A single tryptophan, flanked by methionines and tyrosines, marks a largely helical binding site on the target, a Hymenobacteraceae protein annotated as a viral A-type inclusion protein, or possibly one domain of it. A 65-residue helical minibinder was varied against this site. All structures were computed, and every outcome came from comparing modelled interfaces rather than from measurement.

Target sequence: MVGLCACLGCDRGNTVKVEKAPEKTRIDLLKDEVMAKHDSAMAKYGELYIERKRLSQQADSVPESNAALKEKYGESILALIKADDAMMQWMRSYQAPDSLSEDAALQYLQKEKQEIEVIQQQIKTSLAKAKALNLPKK

Starting binder: SFLEFFIRFIEQLRKADDPEEAKEILEEYKEELEELAEEHGIDSDALFEMMEKFLEEAIEELENQ

Predicted starting complex, target first:
């Protein structure tokens, strides 16, 4: 890193000096971040499957006389389904922006990053709702 | 990465000419997904369900041609 400002021979073209392997582009870094966010959200995806199965099975045991509890099961199951659908729709629409200009690719990837973050929160919220729901102990 | 895996899988499903080909694509990709799931500690059954949902959508599109 040395040698920029030493007036080494007075070369103004040396704005970046350092010798090393080529660094990832801004697009590559943001693509990696989007992939990491997606894969982090997928770490919770297995829980969506498990909780939906559990709630579906438990809902069969809720007596018709307990309409309020039946409704809570239905709402929680729907929230899990919506979170699952959001992730699948995101994956259907996502394309690596290899054919876009740099500015367009960065804008696209920033938008996709924000969307996957919303989906991650939706997954967390639906799981928290599901985990708070159980059959009465009697 | 799971994102790269599913993007490839979805792209291959879109190239299928009939439902049988789409089912073969799913079978070809199952082992790779199972290995990814184990590496990340994720239940592979949940991920297989996701694959099956993408397959069902692809088959439905072919049947509506």
């Amino acid at each position: 890193m040395v040698g920029l400002c030493a007036c080494l021979g007075c070369d103004r073209g040396n704005t970046v000096k350092v010798e090393k392997a080529p660094e990832k582009t801004r697009i590559d870094l943001l693509k990696d971040e989007v992939m990491a966010k997606h894969d982090s959200a997928m770490a919770k995806y297995g829980e969506l499957y498990i909780e939906r199965k559990r709630l579906s099975q438990q809902a069969d045991s809720v007596p018709e006389s307990n309409a309020a509890l039946k409704e809570k099961y239905g709402e929680s199951i729907l929230a899990l389904i919506k979170a699952d659908d959001a992730m699948m729709q995101w994956m259907r629409s996502y394309q690596a922006p290899d054919s876009l200009s740099e500015d367009a690719a960065l804008q696209y990837l920033q938008k996709e990053k924000q969307e996957i973050e919303v989906i991650q929160q939706q997954i967390k919220t639906s799981l928290a709702k599901a985990k708070a729901l159980n059959l009465p102990k009697k | 990465s799971f994102l790269e895996f599913f993007i490839r899988f979805i792209e291959q499903l879109r190239k299928a000419d009939d439902p049988e080909e789409a089912k073969e694509i799913l079978e070809e990709y199952k082992e790779e997904l199972e290995e990814l799931a184990e590496e990340h500690g994720i239940d592979s059954d949940a991920l297989f369900e996701m694959m099956e949902k993408f397959l069902e959508e692809a088959i439905e599109e072919l049947e509506n041609q």

The binder's first helix lay along target Met35, His38, Asp39, Trp90, Met91 and Tyr94, and its third along target Tyr45, Tyr49, Met88 and Arg92. Each variant was compared with the parent sequence, meaning the best design up to that point.

## Variant 1: L3A and A46E

With L3A and A46E, interaction with the target was predicted to be strongly disfavoured. Binder Leu3 had nestled against target Met35, His38, Trp90 and Tyr94, and the shorter alanine no longer reached Trp90 or Tyr94. In the third helix, Ala46 had rested on target Tyr45 and Tyr49, whereas glutamate lay against Gly46 and Tyr49. Either loss of aromatic contact could have contributed, and the pair was not retained.

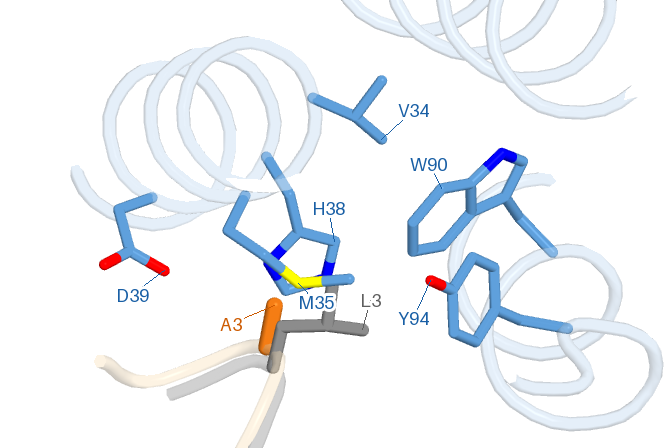
L3A beside target Met35, His38, Trp90 and Tyr94, with the old side chain gray, the new one orange and target residues blue. In every panel, a dashed line is a polar contact in that particular model; the description keeps to bonds found in a majority of the models.

## Variant 2: S1H

Swapped into the parent sequence, S1H did not appreciably alter predicted binding. Histidine kept the serine's hydrogen bond to target Asp39 and added contact with Met35, while the backbone of binder Leu3 switched its hydrogen bond from target Asp39 to His38. The extra contact brought no evident benefit, and serine stayed.

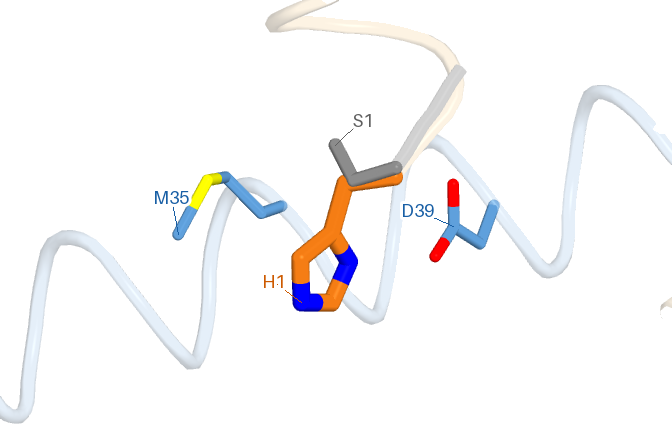
S1H with target Met35 and Asp39.

## Variant 3: A46R

For A46R, the computed affinity showed a steep decline from the parent sequence. The binder adopted a different pose, in which arginine made no stable contact with the target. Alanine's methyl group had fitted against target Tyr45 and Tyr49, and a long, charged side chain probably could not be accommodated there. Alanine was kept.

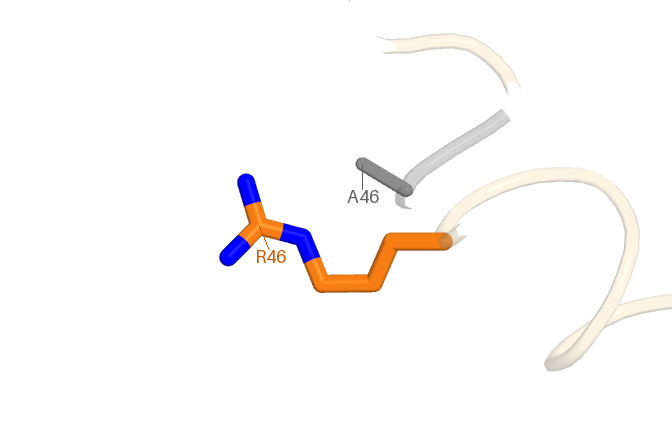
A46R, with the old binder laid onto the new pose and no target residue close enough to be drawn.

## Variant 4: L3V and A46L

L3V with A46L rendered the binder far less potent at binding the target in the model. Valine kept leucine's nonpolar partners, but its backbone hydrogen bond to target Asp39 disappeared, as did the bond from binder Ser1. Leu46 touched target Gly46 instead of Tyr45 and Tyr49. This suggested that extra bulk at binder position 46 fitted poorly even when uncharged, although valine may have shared the cost. Both were discarded.

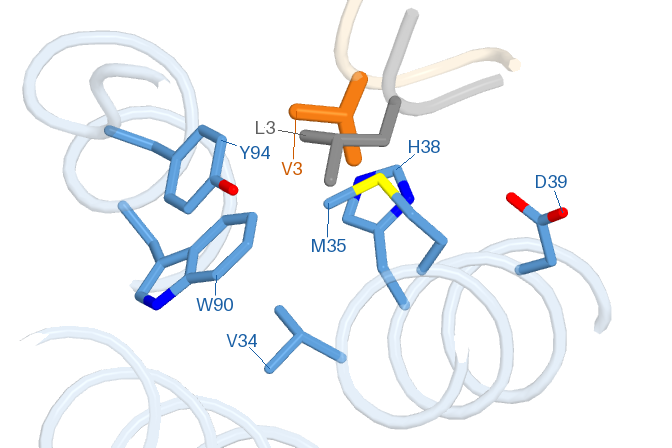
L3V among target Met35, His38, Asp39, Trp90 and Tyr94.

## Variant 5: L3H

What L3H produced was essentially unaltered predicted binding. The imidazole ring kept leucine's contacts with target Met35, His38, Trp90 and Tyr94 and added a hydrogen bond to His38. That bond may merely have offset the cost of placing a polar group among mostly nonpolar neighbours. Leucine remained in the parent sequence.

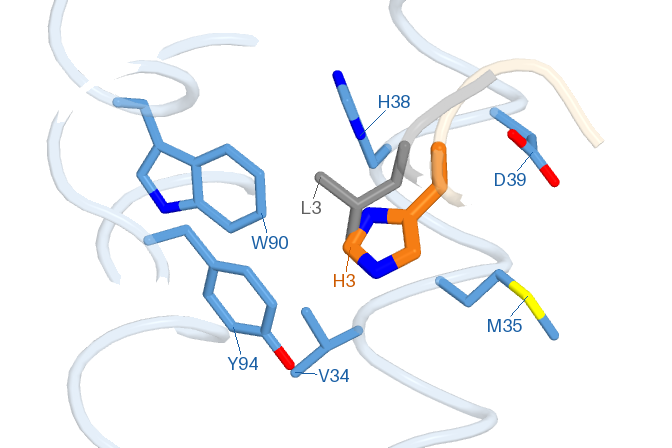
L3H among target Met35, His38, Trp90 and Tyr94.

## Variant 6: L33I and E57D

With L33I and E57D, modelled interaction with the target was heavily disfavoured. No reliable binding arrangement emerged, so the new contacts could not be assessed. Binder Glu57 had formed a salt bridge with target Arg92, which the shorter aspartate might reach less easily. Leu33, in the second helix, had no stable target contact, but a β-branched isoleucine could have disturbed the binder's own fold. The cause remained unresolved, and neither substitution was kept.

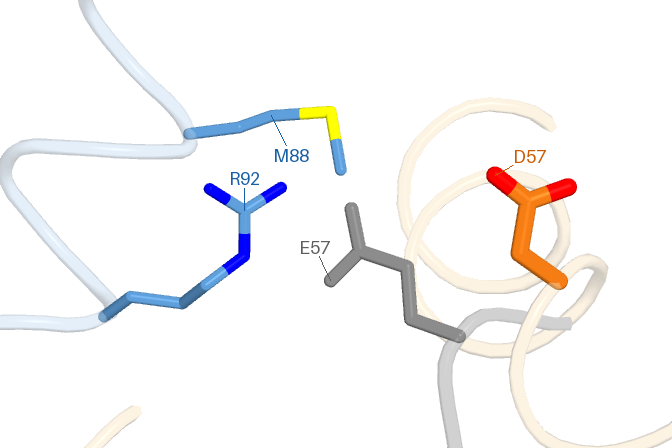
E57D near target Met88 and Arg92, with the variant laid onto the earlier design's pose.

## Variant 7: L3A and M50L

Introduced into the parent sequence, L3A and M50L impaired predicted binding. Ala3 again fell short of target Trp90 and Tyr94. Binder Met50 had spanned target Met42, Tyr45, Met88 and Met91, and the branched, less extended leucine lost Met42. Binder Leu47 also lost target Tyr45. New contacts from binder Phe6 to target Met42 and from Ile7 to Met35 apparently did not compensate, and the pair was dropped.

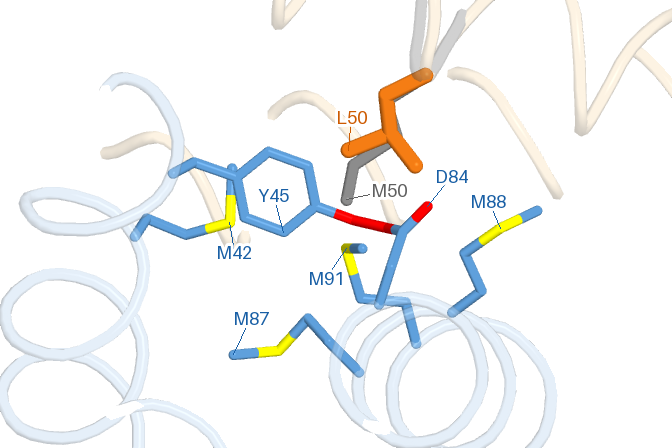
M50L among target Met42, Tyr45, Met88 and Met91.

## Variant 8: D45T

For D45T, the computed affinity showed no real departure from the parent sequence. Binder Asp45 had leaned against target Tyr49, while threonine made no lasting contact. The aspartate therefore seemed to contribute little, although it stayed in place.

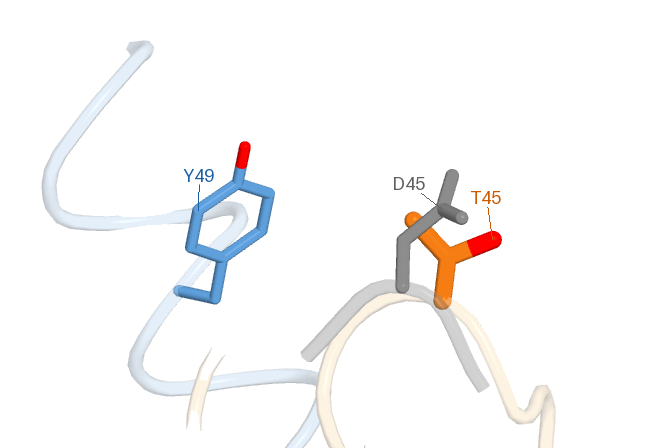
D45T beside target Tyr49.

## Variant 9: D43N and E57L

D43N with E57L left the modelled binder about equally potent at binding the target. Binder residue 43, in a loop, only grazed the target as either aspartate or asparagine. Leu57 still lay against target Arg92 but could not form a salt bridge. Binder Glu61 formed one instead, which may have masked the loss. The parent sequence was unchanged.

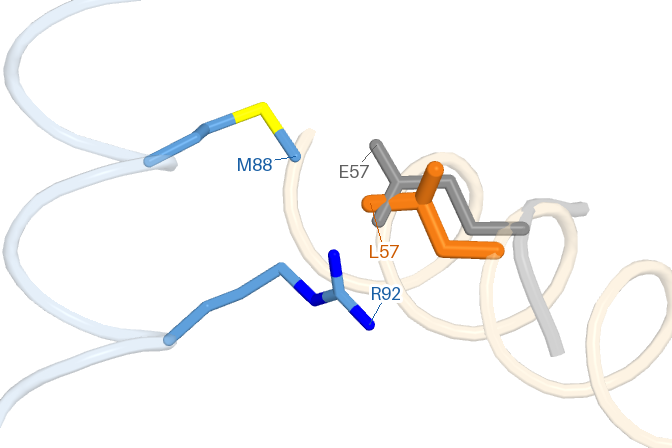
E57L with target Met88 and Arg92.

## Variant 10: F54Y

What F54Y produced was tighter predicted binding. The ring in the binder's third helix kept its contacts with target Met88, Met91 and Arg92, and the tyrosine gained a hydrogen bond to the backbone of Met88. Its hydroxyl probably supplied a polar anchor without sacrificing nonpolar contact. Binder Phe6 also reached target Met42, and Lys53 no longer sat close to the like-charged target Arg52. This variant became the parent sequence.

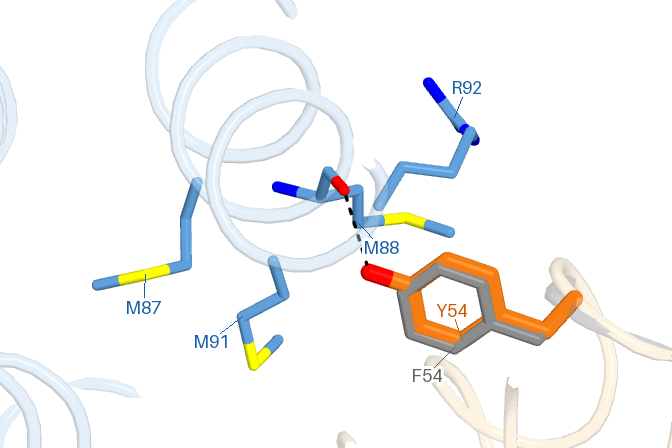
F54Y against target Met88, Met91 and Arg92.

## Variant 11: F2L and F6W

With F2L and F6W, interaction with the target was predicted to be favoured. Leu2 kept the backbone hydrogen bond to target Asp39 but gave up the phenylalanine's side-chain contacts with Asp39 and Met42. Trp6 touched target Met42 and Met91, as Phe6 had. Binder Ser1 lost its bond to target Asp39, and Leu47 its contact with Tyr45.

The contacts alone did not account for the gain. A broader indole may have covered the flexible methionines more fully, but neither substitution was tested alone. Both joined Tyr54 in the parent sequence.

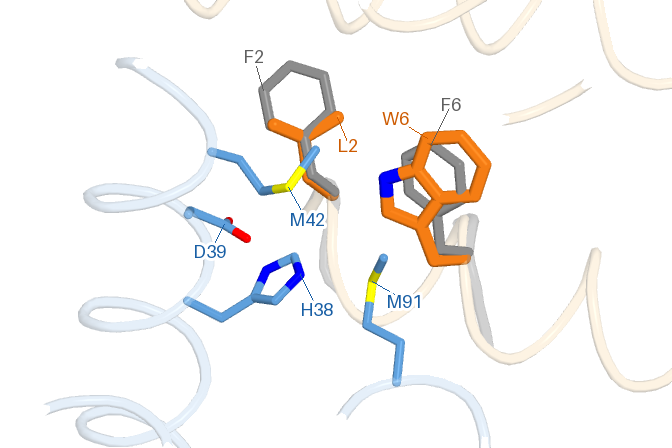
F2L and F6W with target Asp39, Met42 and Met91.

## Variant 12: S1W

Swapped into the parent sequence, S1W severely impaired predicted binding. Serine had by now only brushed target Met35 and Asp39. The tryptophan's backbone formed a hydrogen bond to Asp39, while that of binder Leu2 lost its own. This small exchange did not explain so large a decline, and the substitution was rejected.

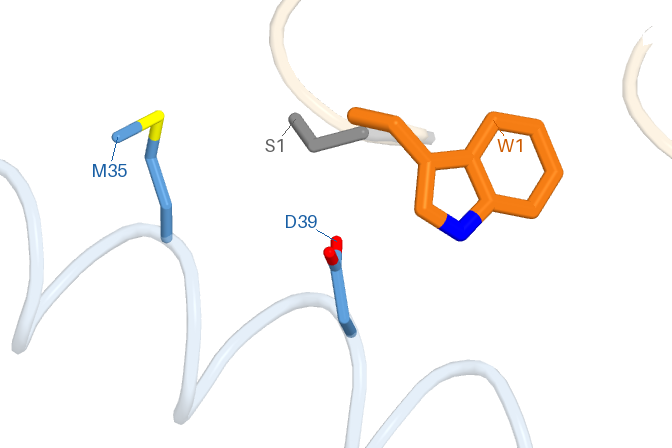
S1W near target Met35 and Asp39.

## Variant 13: L3Y and E57Q

For L3Y with E57Q, the computed affinity declined from that of the parent sequence. Tyr3 kept leucine's partners and extended to target Val34 and Met91. However, binder Trp6 lost target Met42, and binder Met50 lost Met88 and Met91. Gln57 exchanged the salt bridge with target Arg92 for a hydrogen bond. The longer tyrosine may have displaced useful contacts nearby, but its effect could not be separated from the lost charge. Neither was retained.

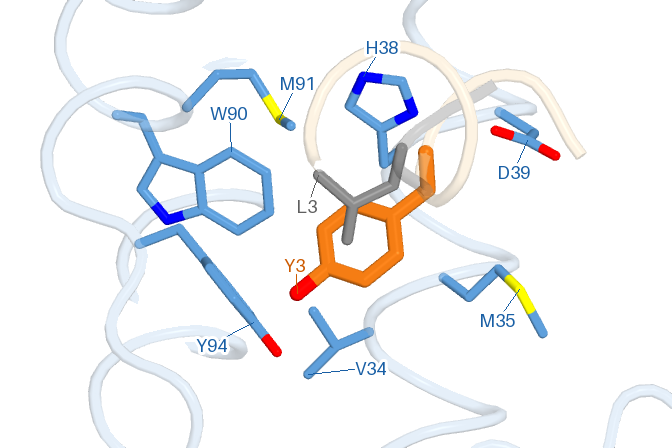
L3Y among target Val34, Met35, His38, Trp90, Met91 and Tyr94.

## Variant 14: I7T and A46Y

I7T with A46Y rendered the binder less potent at binding the target, according to the prediction. Binder Ile7 had pressed against target Tyr94, which the smaller, polar threonine scarcely reached. Tyr46 met target Gly46 and Tyr49 but lost Tyr45, and binder Asp45 and Glu49 both lost contact with target Tyr49. Crowding at binder position 46 was again plausible, alongside reduced nonpolar contact at position 7. The pair was discarded.

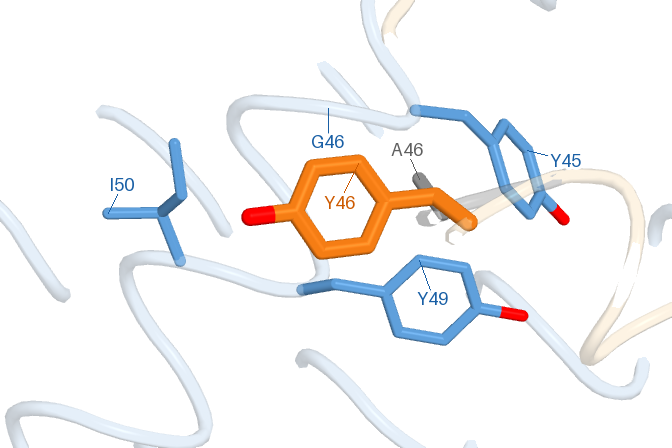
A46Y beside target Tyr45, Gly46 and Tyr49.

## Variant 15: L3F and R14K

What L3F and R14K produced was practically unaltered predicted binding. Phenylalanine reproduced leucine's contacts with target Met35, His38, Trp90 and Tyr94, and lysine preserved arginine's hydrogen bond to the backbone of target Arg92. Each appeared to fill the role of its predecessor, and neither was carried forward.

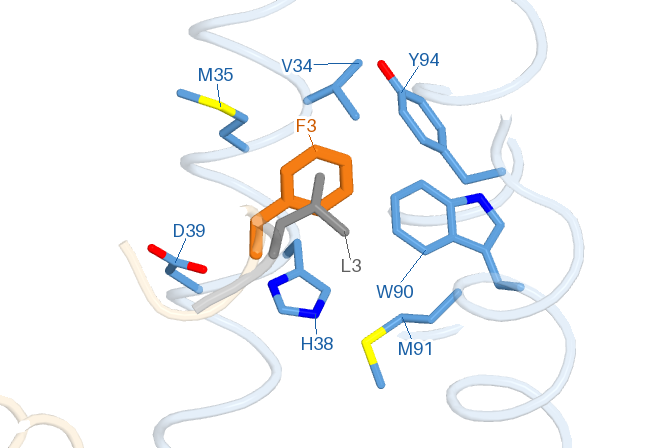
L3F among target Met35, His38, Trp90 and Tyr94.

## Variant 16: D43I

With D43I, interaction with the target was predicted to be sharply disfavoured. The pose changed, and isoleucine made no stable target contact. Binder Asp43 had only skimmed target Gly46 and Tyr49, so lost contacts offered little explanation. Since asparagine had been tolerated alongside E57L, a small polar residue may have supported the loop leading into the third helix. Aspartate was kept.

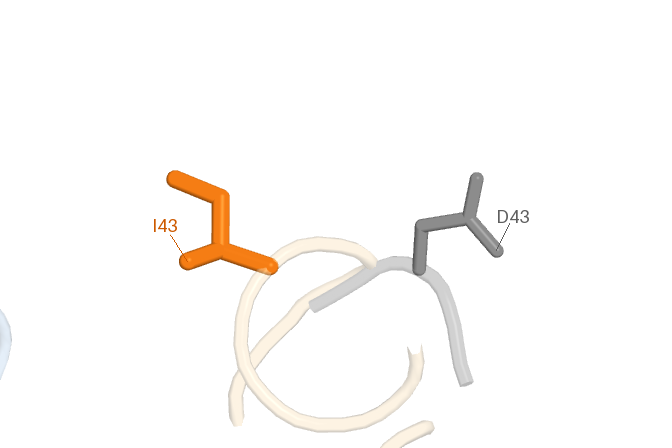
D43I, with the old binder laid onto the new pose and no target residue near enough to be drawn.

## Variant 17: S1G

Placed in the parent sequence, S1G did not noticeably alter predicted binding. Glycine stayed in marginal contact with target Asp39 and lost serine's faint contact with Met35. The backbone hydrogen bond from binder Leu2 to target Asp39 vanished, suggesting that its loss alone had not caused the decline with S1W. Serine was retained.

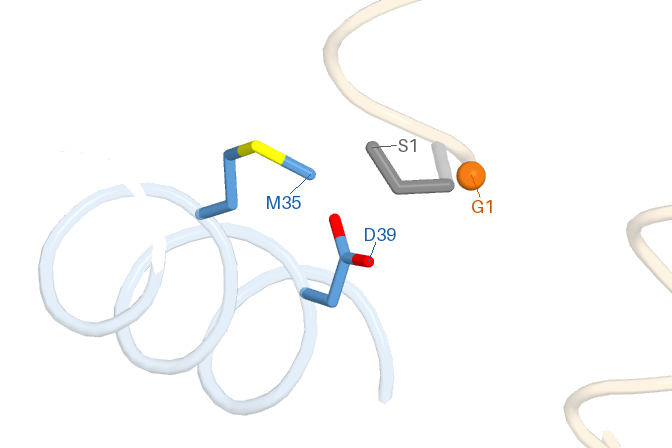
S1G near target Met35 and Asp39.

## Final design and site preferences

The best design was variant 11, carrying F2L, F6W and F54Y. Its interface was modelled with confidence, and its predicted binding was far better than that of the starting binder.

Final binder: SLLEFWIRFIEQLRKADDPEEAKEILEEYKEELEELAEEHGIDSDALFEMMEKYLEEAIEELENQ

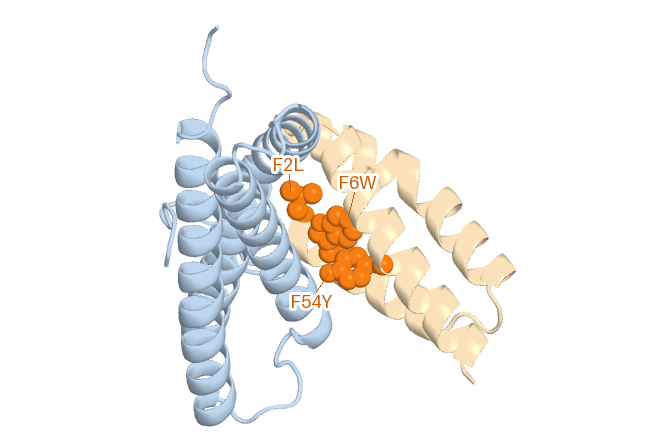
The whole final complex, with the target pale blue, the binder pale orange and the side chains that differ from the start as orange spheres.

The predictions favoured a binder that covered the target's methionines and aromatic rings with well-fitted side chains. Tyrosine at binder position 54, lying on target Met88, Met91 and Arg92 and bonding to the Met88 backbone, gave the only gain attributable to a single substitution. Tryptophan at position 6, paired with leucine at 2, was favoured over target Met42 and Met91. Position 3 accepted leucine, histidine or phenylalanine against target Trp90 and Tyr94. Binder Met50 and Ile7 appeared worth keeping, although each was replaced only in combination.

Binder position 46 was best left as alanine against target Tyr45 and Tyr49, since every variant with a larger residue there was predicted to bind less well. The binder's edges were more permissive, tolerating histidine or glycine at 1, lysine at 14, threonine at 45, and leucine at 57 when Glu61 took over the salt bridge to target Arg92. The predictions argued against tryptophan at 1, isoleucine at 43 and the L33I and E57D pair and, less conclusively, against alanine, valine or tyrosine at position 3.